# Mutating a nanobody against S-adenosylmethionine tRNA ribosyltransferase

Our target was S-adenosylmethionine tRNA ribosyltransferase from Actinomycetes, possibly just one domain of it: MTSALAAELRRIAGTGGAHAEEARIALHDGPVGQRLEAAIRALAGHRGPGSSTCPSDAARAVGGQDWRDLMDDARDVARRLASSGEVEITQRGKPVDPQADWRGPIRIRALDR

Our starting binder was this nanobody: EVQLLESGGGEVQPGGSLRLSCAASGFTFSSSAMHWYRQAPGKQREWVSTIGSGGLTSYASSVKGRFTISRDNAKNTLYLQMSSLRAEDTAVYYCAKINTRRPRSSKNNYWGQGTLVTVKP

Modelled complex:
């Protein structure tokens, strides 16, 4: 069964835009960590800084029915991207320390220029 | 060897401004994200701001709009411009380079010695 997140990535891949290659990487077979990273970049980037994604969006896009098994990996990828300054992690609408042990749901937001 | 050296701290009245600097060496500064953290007496160290290698920035809510992080890659220097300072900004400020390969590990995270900012009434 195709997830709505995989369908969103297919639409991004079809745009020919800045995030199309990341969307393709997320959709094709390959190392799970690379696919999750590409999914987060594509979803956060395409949705833009006025919106956000989350680790479960990436996990569902990549892992299908087994998505829960990928949640720790997806959170680790989110931390790596935030620590590199590529995205911002928020909880309850507020930016949080990329190095913190986030308890509970997080959002991942692309940064403004 | 990675070295980070903060400077620019001092005493300032509320509402005042300071600019902190962090001289970096021992790594490719222009390819690295850089961070400011602070630690007030009796409190845990808290994140202040991050700047990525491409110049994108993020800020803790407590400082957004008052502090500006910036970098000069030609001088291997990270900056924090602080304005509208308040008593709760009193802290030792640390420049940091965080290991992005293993961000949940403190191994190969690097911190400066810190510079003290005191906001006095």
């Amino acid at each position: 069964m195709t997830s709505a997140l995989a369908a969103e990535l297919r639409r991004i891949a079809g745009t020919g835009g800045a995030h199309a290659e990341e969307a393709r990487i997320a959709l094709h077979d390959g190392p799970v960590g690379q696919r999750l990273e590409a999914a987060i970049r594509a979803l956060a980037g395409h949705r833009g800084p006025g919106s956000s994604t989350c680790p479960s969006d990436a996990a569902r896009a990549v892992g299908g029915q087994d998505w829960r098994d990928l949640m720790d990996d997806a959170r680790d990828v989110a931390r790596r991207l935030a620590s590199s300054g590529e995205v911002e992690i928020t909880q309850r609408g507020k930016p949080v320390d990329p190095q913190a042990d986030w308890r509970g749901p997080i959002r991942i937001r692309a940064l403004d220029r | 060897e990675v070295q980070l050296l903060e400077s620019g701290g001092g005493e300032v009245q509320p509402g005042g401004s300071l600019r902190l600097s962090c001289a970096a060496s021992g790594f490719t500064f222009s390819s690295s994200a850089m961070h400011w953290y602070r630690q007030a007496p009796g409190k845990q160290r808290e994140w202040v701001s991050t700047i990525g290698s491409g110049g994108l920035t993020s800020y803790a809510s407590s400082v957004k709009g008052r502090f500006t992080i910036s970098r000069d890659n030609a001088k291997n220097t990270l900056y924090l411009q602080m304005s509208s300072l308040r008593a709760e900004d009193t802290a030792v400020y640390y420049c940091a380079k965080i290991n992005t390969r293993r961000p949940r590990s403190s191994k190969n995270n690097y911190w400066g010695q810190g510079t003290l900012v005191t906001v006095k009434p």

Let's begin with the site, numbering each chain sequentially rather than by an antibody scheme. The binder's CDR1 and CDR3 met a helical surface running from the target's D76 to S84, and CDR2 lay against the target's E88 and L111. From the binder's framework, Y37 and W47 covered a target loop spanning P95 to P98.

All structures and outcomes here were computed, not measured, and real binding may differ. Each design was made from the best one so far, the incumbent, and compared with it.

## G52->L, T57->L, T100->D and N109->T

In CDR2, G52 grazed the target's S84 and G85, and T57 its L111. In CDR3, T100 rested on the target's S83 and S84, and N109 just reached its Q99.

The modelled interaction became far weaker, and the binder could not be placed reliably. Crowding at 52 or a partly buried charge at 100 might have been responsible.

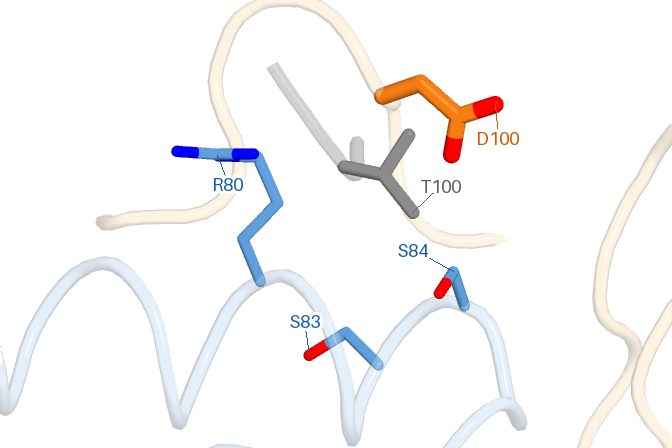
T100->D laid onto the earlier pose, with the old side chain gray, the new one orange and the target's R80, S83 and S84 blue. Dashes in these pictures mark polar contacts in a single prediction; the description keeps to bonds found in a majority of the models.

## S58->K and P103->D

The binder's S58, in CDR2, sat against the target's E88 and L111. P103, in CDR3, lay on the target's R79 and R80 and made a backbone hydrogen bond to its Q99.

The result was a much weaker modelled interaction, with no dependable pose. Notice that both new charges looked complementary on paper. Perhaps lysine did not fit, or the loop needed proline's rigidity.

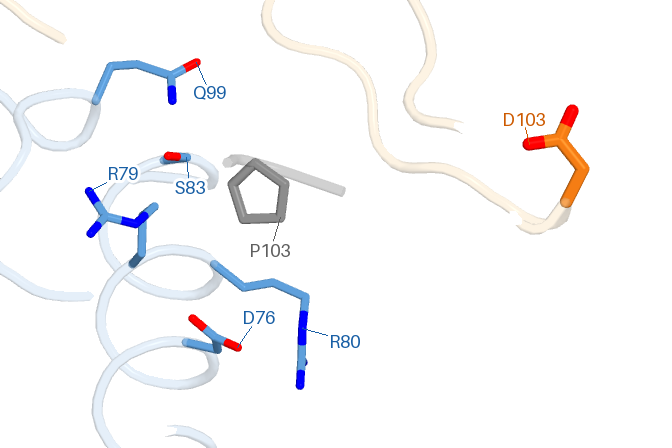
P103->D laid onto the earlier pose, near the target's R79, R80 and Q99.

## G52->S and S58->Y

Both mutations fell in CDR2, where G52 skimmed the target's S84 and G85, and S58 met its E88 and L111.

Again the modelled interaction weakened sharply, leaving the pose uncertain. Both replacements added volume, so this face of CDR2 may have had little room to spare.

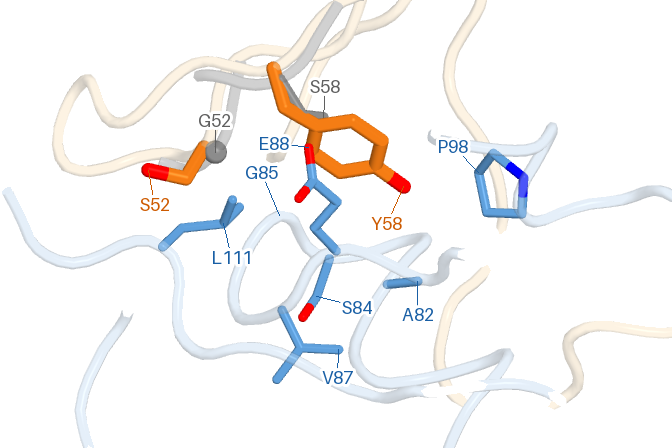
S58->Y and G52->S among the target's S84, G85, E88 and L111.

## A33->G and I98->L

A33, in CDR1, leaned on the target's S84, while I98, at the base of CDR3, touched the target's Q99.

This pair strengthened the modelled interaction and gave us a new incumbent. G33 only brushed the target's S84, but L98 reached its S83 and P98 as well as Q99. An unfavorable approach between the binder's K64 and the target's R109 also disappeared, as did the packing of binder R104 on target R79. Leucine, which branches farther from the backbone than isoleucine, may have fitted better, though neither mutation was tried alone.

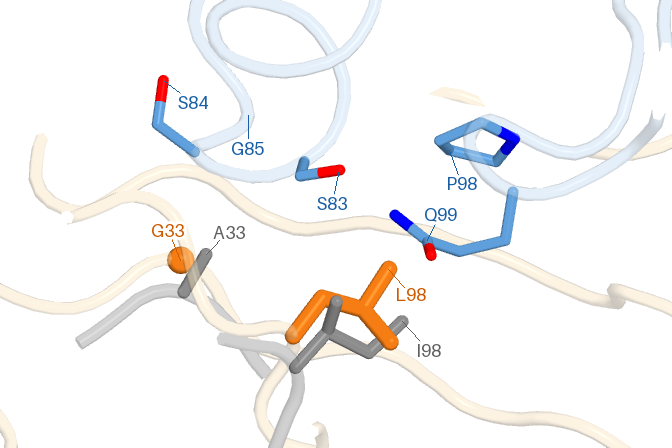
I98->L and A33->G beside the target's S83, S84, P98 and Q99.

## G52->M and R102->Y

Here the binder's G52 had only a glancing contact with the target's G85, as did R102, in CDR3, with the target's R80.

The modelled interaction came out far weaker, without a trustworthy pose. Glycine permits close approaches and unusual backbone angles, and methionine could have spoiled either.

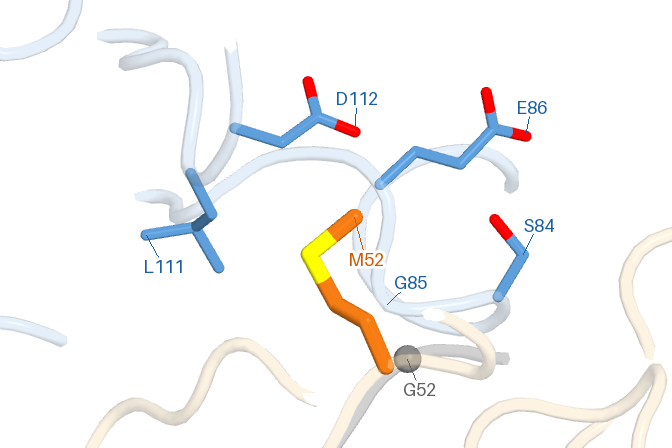
G52->M near the target's S84, G85 and L111.

## L98->F and R102->Y

Now the same tyrosine came with a different partner. The binder's L98 had lain against the target's S83, P98 and Q99, and R102 had hardly reached its R80.

The modelled interaction grew stronger, and both mutations were carried forward. F98 contacted the target's S83 and Q99, Y102 found no lasting partner, and the binder's P103 and R104 gained packing against the target's D76. The aromatic rings may have helped seat CDR3. Since tyrosine was tolerated here, G52->M became the likelier cause of the previous loss.

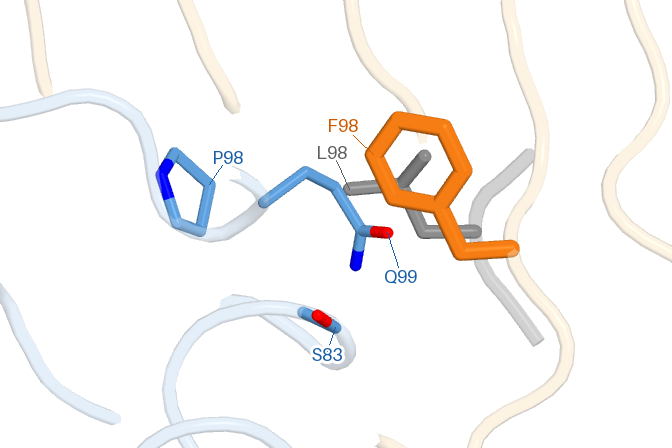
L98->F with the target's S83, P98 and Q99.

## G33->R, Y59->W, P103->L and R104->S

The binder's G33 lightly touched the target's S83 and S84, and Y59, in CDR2, its E88 and P95. In CDR3, P103 covered the target's D76, R79 and R80, while R104 formed a salt bridge with that same aspartate.

Together these mutations greatly weakened the modelled interaction, and no clear pose emerged. A lost charge pair, a looser loop or bulk at 33 could each have contributed.

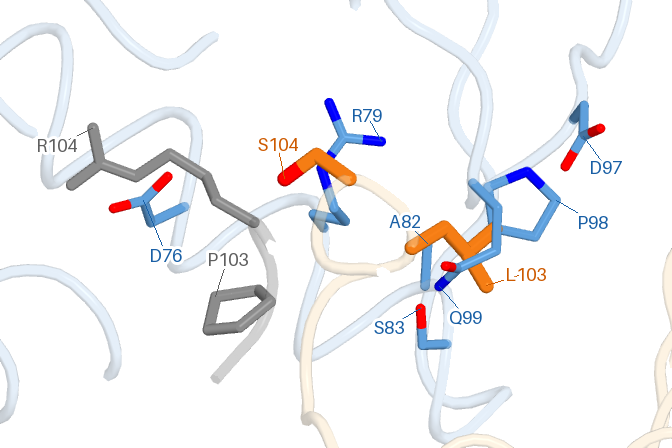
P103->L and R104->S laid onto the earlier pose, near the target's D76, R79 and Q99.

## T50->P and R104->E

T50, in CDR2, was in faint contact with the target's A82, G85 and P98. The binder's R104 was paired with the target's D76.

We got a far weaker modelled interaction. Neither new residue held a steady contact, and the binder's P103 came away from the target's D76 and R79. Glutamate was plausibly repelled by the aspartate, and proline may have distorted the backbone leading into CDR2.

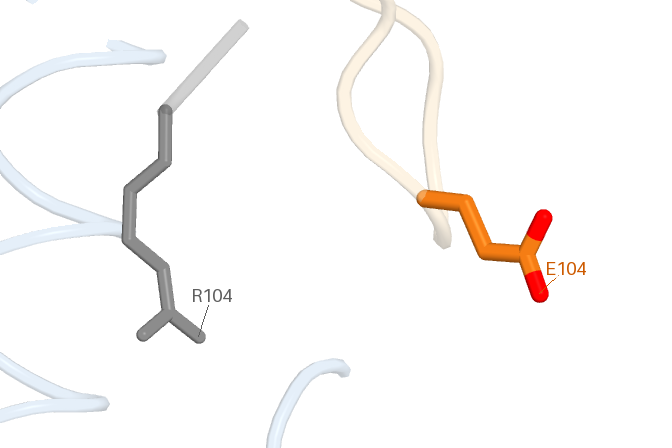
R104->E, with the old binder laid onto the new pose.

## G52->D and T57->V

Back in CDR2, G52 sat at the edge of the target's S84 and G85, and T57 at the edge of its L111.

The modelled interaction weakened heavily, and the binder's placement was unresolved. Valine is about the size of threonine, so suspicion fell mainly on replacing glycine with a charged side chain.

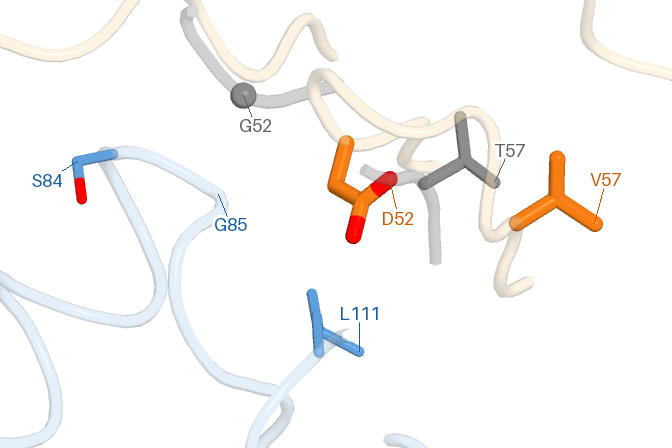
G52->D and T57->V beside the target's S84, G85 and L111.

## H35->N, G52->Y, S53->L and T100->Y

H35, in CDR1, hydrogen-bonded to the backbone of the target's S83. The binder's G52 and S53 both grazed the target's S84, and T100 pressed against its R80, S83 and S84.

This design's modelled interaction was much weaker, with no reliable pose to inspect. The larger residues probably crowded the helix, and asparagine may have fallen short of histidine's bonding partner.

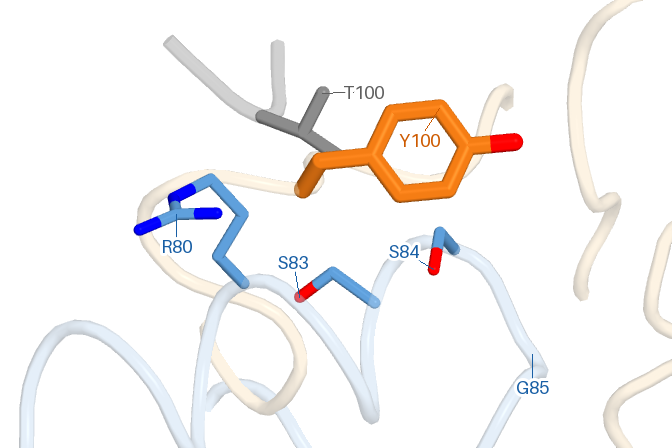
T100->Y laid onto the earlier pose, by the target's R80, S83 and S84.

## G52->K and R104->L

The binder's G52 bordered the target's S84 and G85, and R104 supplied the salt bridge to the target's D76.

A large weakening of the modelled interaction followed, and the pose was left in doubt. Leucine could not pair with aspartate, but adding a side chain at 52 was an equally plausible cause.

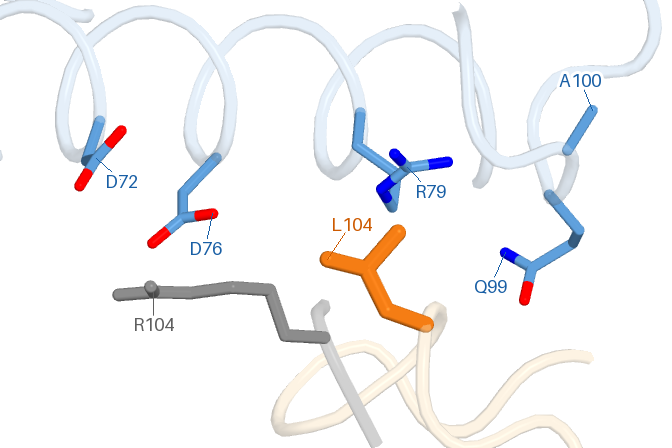
R104->L laid onto the earlier pose, near the target's D72, D76 and R79.

## S58->H and F98->N

In the incumbent, S58 hydrogen-bonded to the target's E88, and F98 rested on its S83 and Q99.

The modelled interaction ended up far weaker. H58 touched the target's E88 and L111 without that hydrogen bond, and N98 scarcely reached phenylalanine's former partners. The binder's H35 and Y37 gained contacts with the target's Q99, but CDR3 lost packing at T100 and P103. A small polar residue at 98 may have left the loop unsupported.

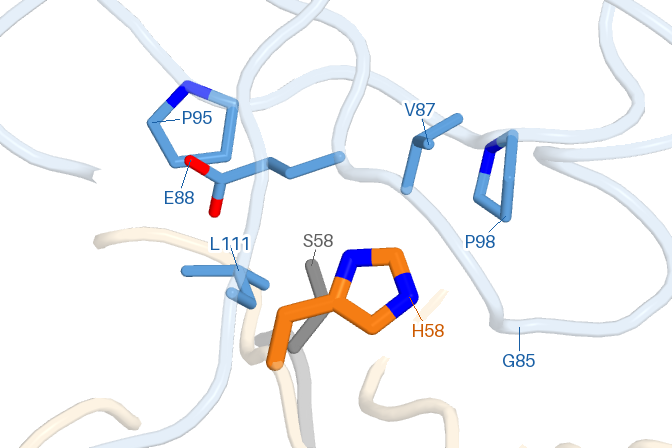
S58->H with the target's E88, P95 and L111.

## G33->L and T100->R

These binder residues faced the same patch: G33 brushed the target's S83 and S84, while T100 lay against both and against its R80.

Once more the modelled interaction got much weaker, with no convincing pose. Either side chain could have been too large, and arginine may also have been repelled by the target's R80.

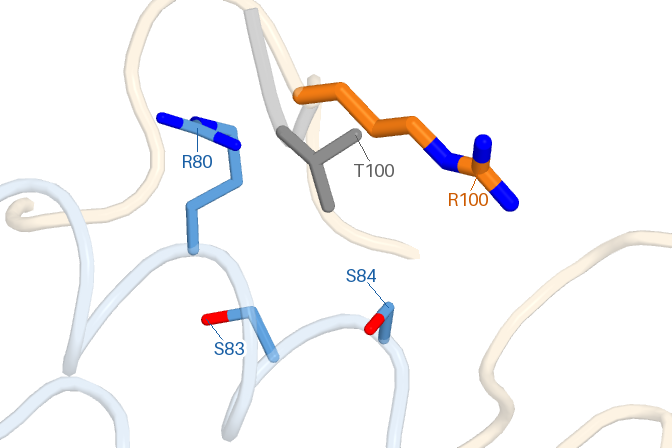
T100->R laid onto the earlier pose, beside the target's R80, S83 and S84.

## G33->A and R104->K

The binder's G33, in light contact with the target's S83 and S84, went back to alanine. R104, the partner of the target's D76, changed while keeping its charge.

The modelled interaction weakened, though less drastically. A33 regained its contact with the target's S84, but F98 lost the target's S83, and K104 had no stable partner. Lysine may have lacked the reach and bonding geometry of arginine, or alanine's methyl group may have held the helix away.

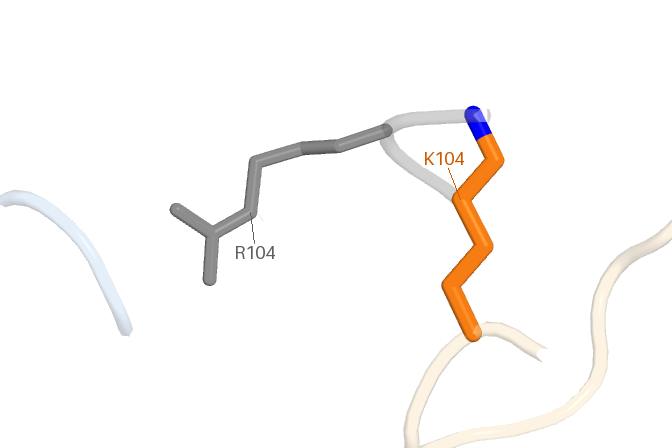
R104->K, with the old binder laid onto the new pose.

## S53->A, L56->G, F98->L and N109->M

In CDR2, S53 skimmed the target's S84, and L56 lay on its L111 and R113. In CDR3, F98 met the target's S83 and Q99, and N109 hydrogen-bonded to that glutamine.

The modelled interaction got stronger, making this the incumbent, and the pose shifted. A53 now grazed the target's D112, to which G56 made a backbone hydrogen bond. L98 settled on the target's S83 and S84, and M109 on its Q99. The binder's G33 bonded backbone to backbone with the target's S84, while T100 and P103 gave up some packing. Trimming CDR2 may have let the main chain come closer, but no single mutation could be credited.

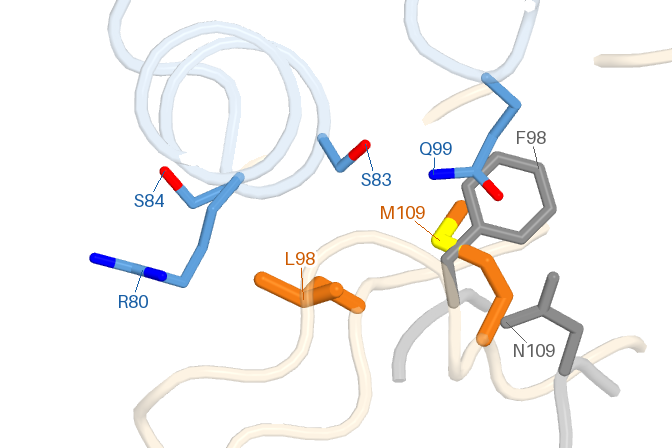
F98->L and N109->M among the target's R80, S83, S84 and Q99.

## L98->D and S106->Y

The binder's L98 sat on the target's S83 and S84. S106, also in CDR3, hydrogen-bonded to the target's D76, lay against its R79 and R80, and made backbone hydrogen bonds to its S83 and Q99.

The modelled interaction became far weaker, so the incumbent stayed. Most of those contacts survived, but Y106 lacked the bond to the target's D76. That loss may have mattered, as may the cost of stripping water from an aspartate at 98.

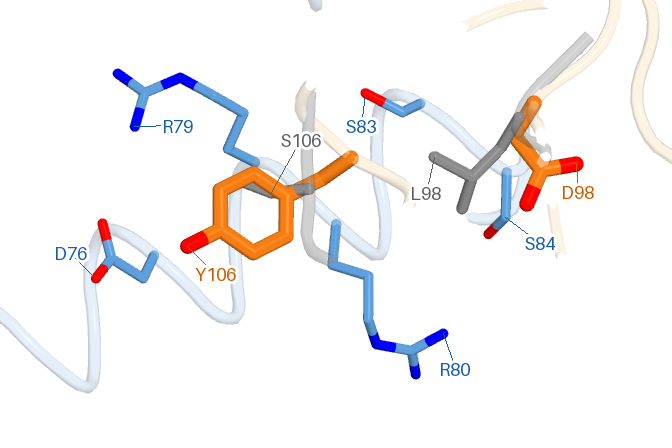
S106->Y and L98->D with the target's D76, R79, R80, S83 and S84.

## The best design and what the target favored

The best design carried A33->G, S53->A, L56->G, I98->L, R102->Y and N109->M. Its modelled interaction was far stronger than the starting binder's, and its interface was predicted with confidence.

Here is its sequence: EVQLLESGGGEVQPGGSLRLSCAASGFTFSSSGMHWYRQAPGKQREWVSTIGAGGGTSYASSVKGRFTISRDNAKNTLYLQMSSLRAEDTAVYYCAKLNTRYPRSSKNMYWGQGTLVTVKP

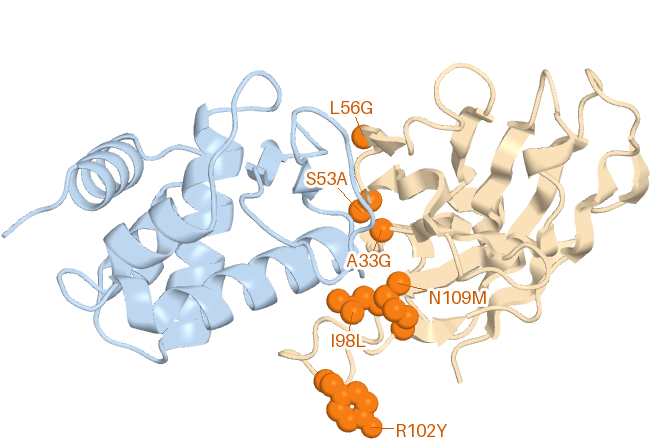
The whole final complex, with the target pale blue, the binder pale orange and side chains that differ from the start as orange spheres.

So what should we take away? The predictions favored a binder whose main chain could approach closely. Glycine at 33 bonded to the target's S84, and glycines at 54 to 56 to its D112. Aromatic residues present from the start also carried the interface: H35 on the target's S83, Y37 on its D97 and W47 across its P95 to P98 loop.

Small hydroxyl groups suited the target's acids, with the binder's S58 facing E88 and its S106 facing D76. In CDR3, the predictions favored a hydrophobic leucine or phenylalanine at 98 and accommodated methionine at 109. The binder's K107 paired with the target's D101, despite lying near its R79. P103 and R104 ended up making backbone hydrogen bonds to the target's R80, and looked worth keeping even though the earlier salt bridge was gone.

As for what to avoid, every design that replaced the binder's G52 had a far weaker modelled interaction. So did those with bulky residues at 33 or 58, polar ones at 98, or replacements for T100. Because mutations always came in groups, these remained inferences, but overall the predictions favored a compact CDR2 and a hydrophobic base for CDR3.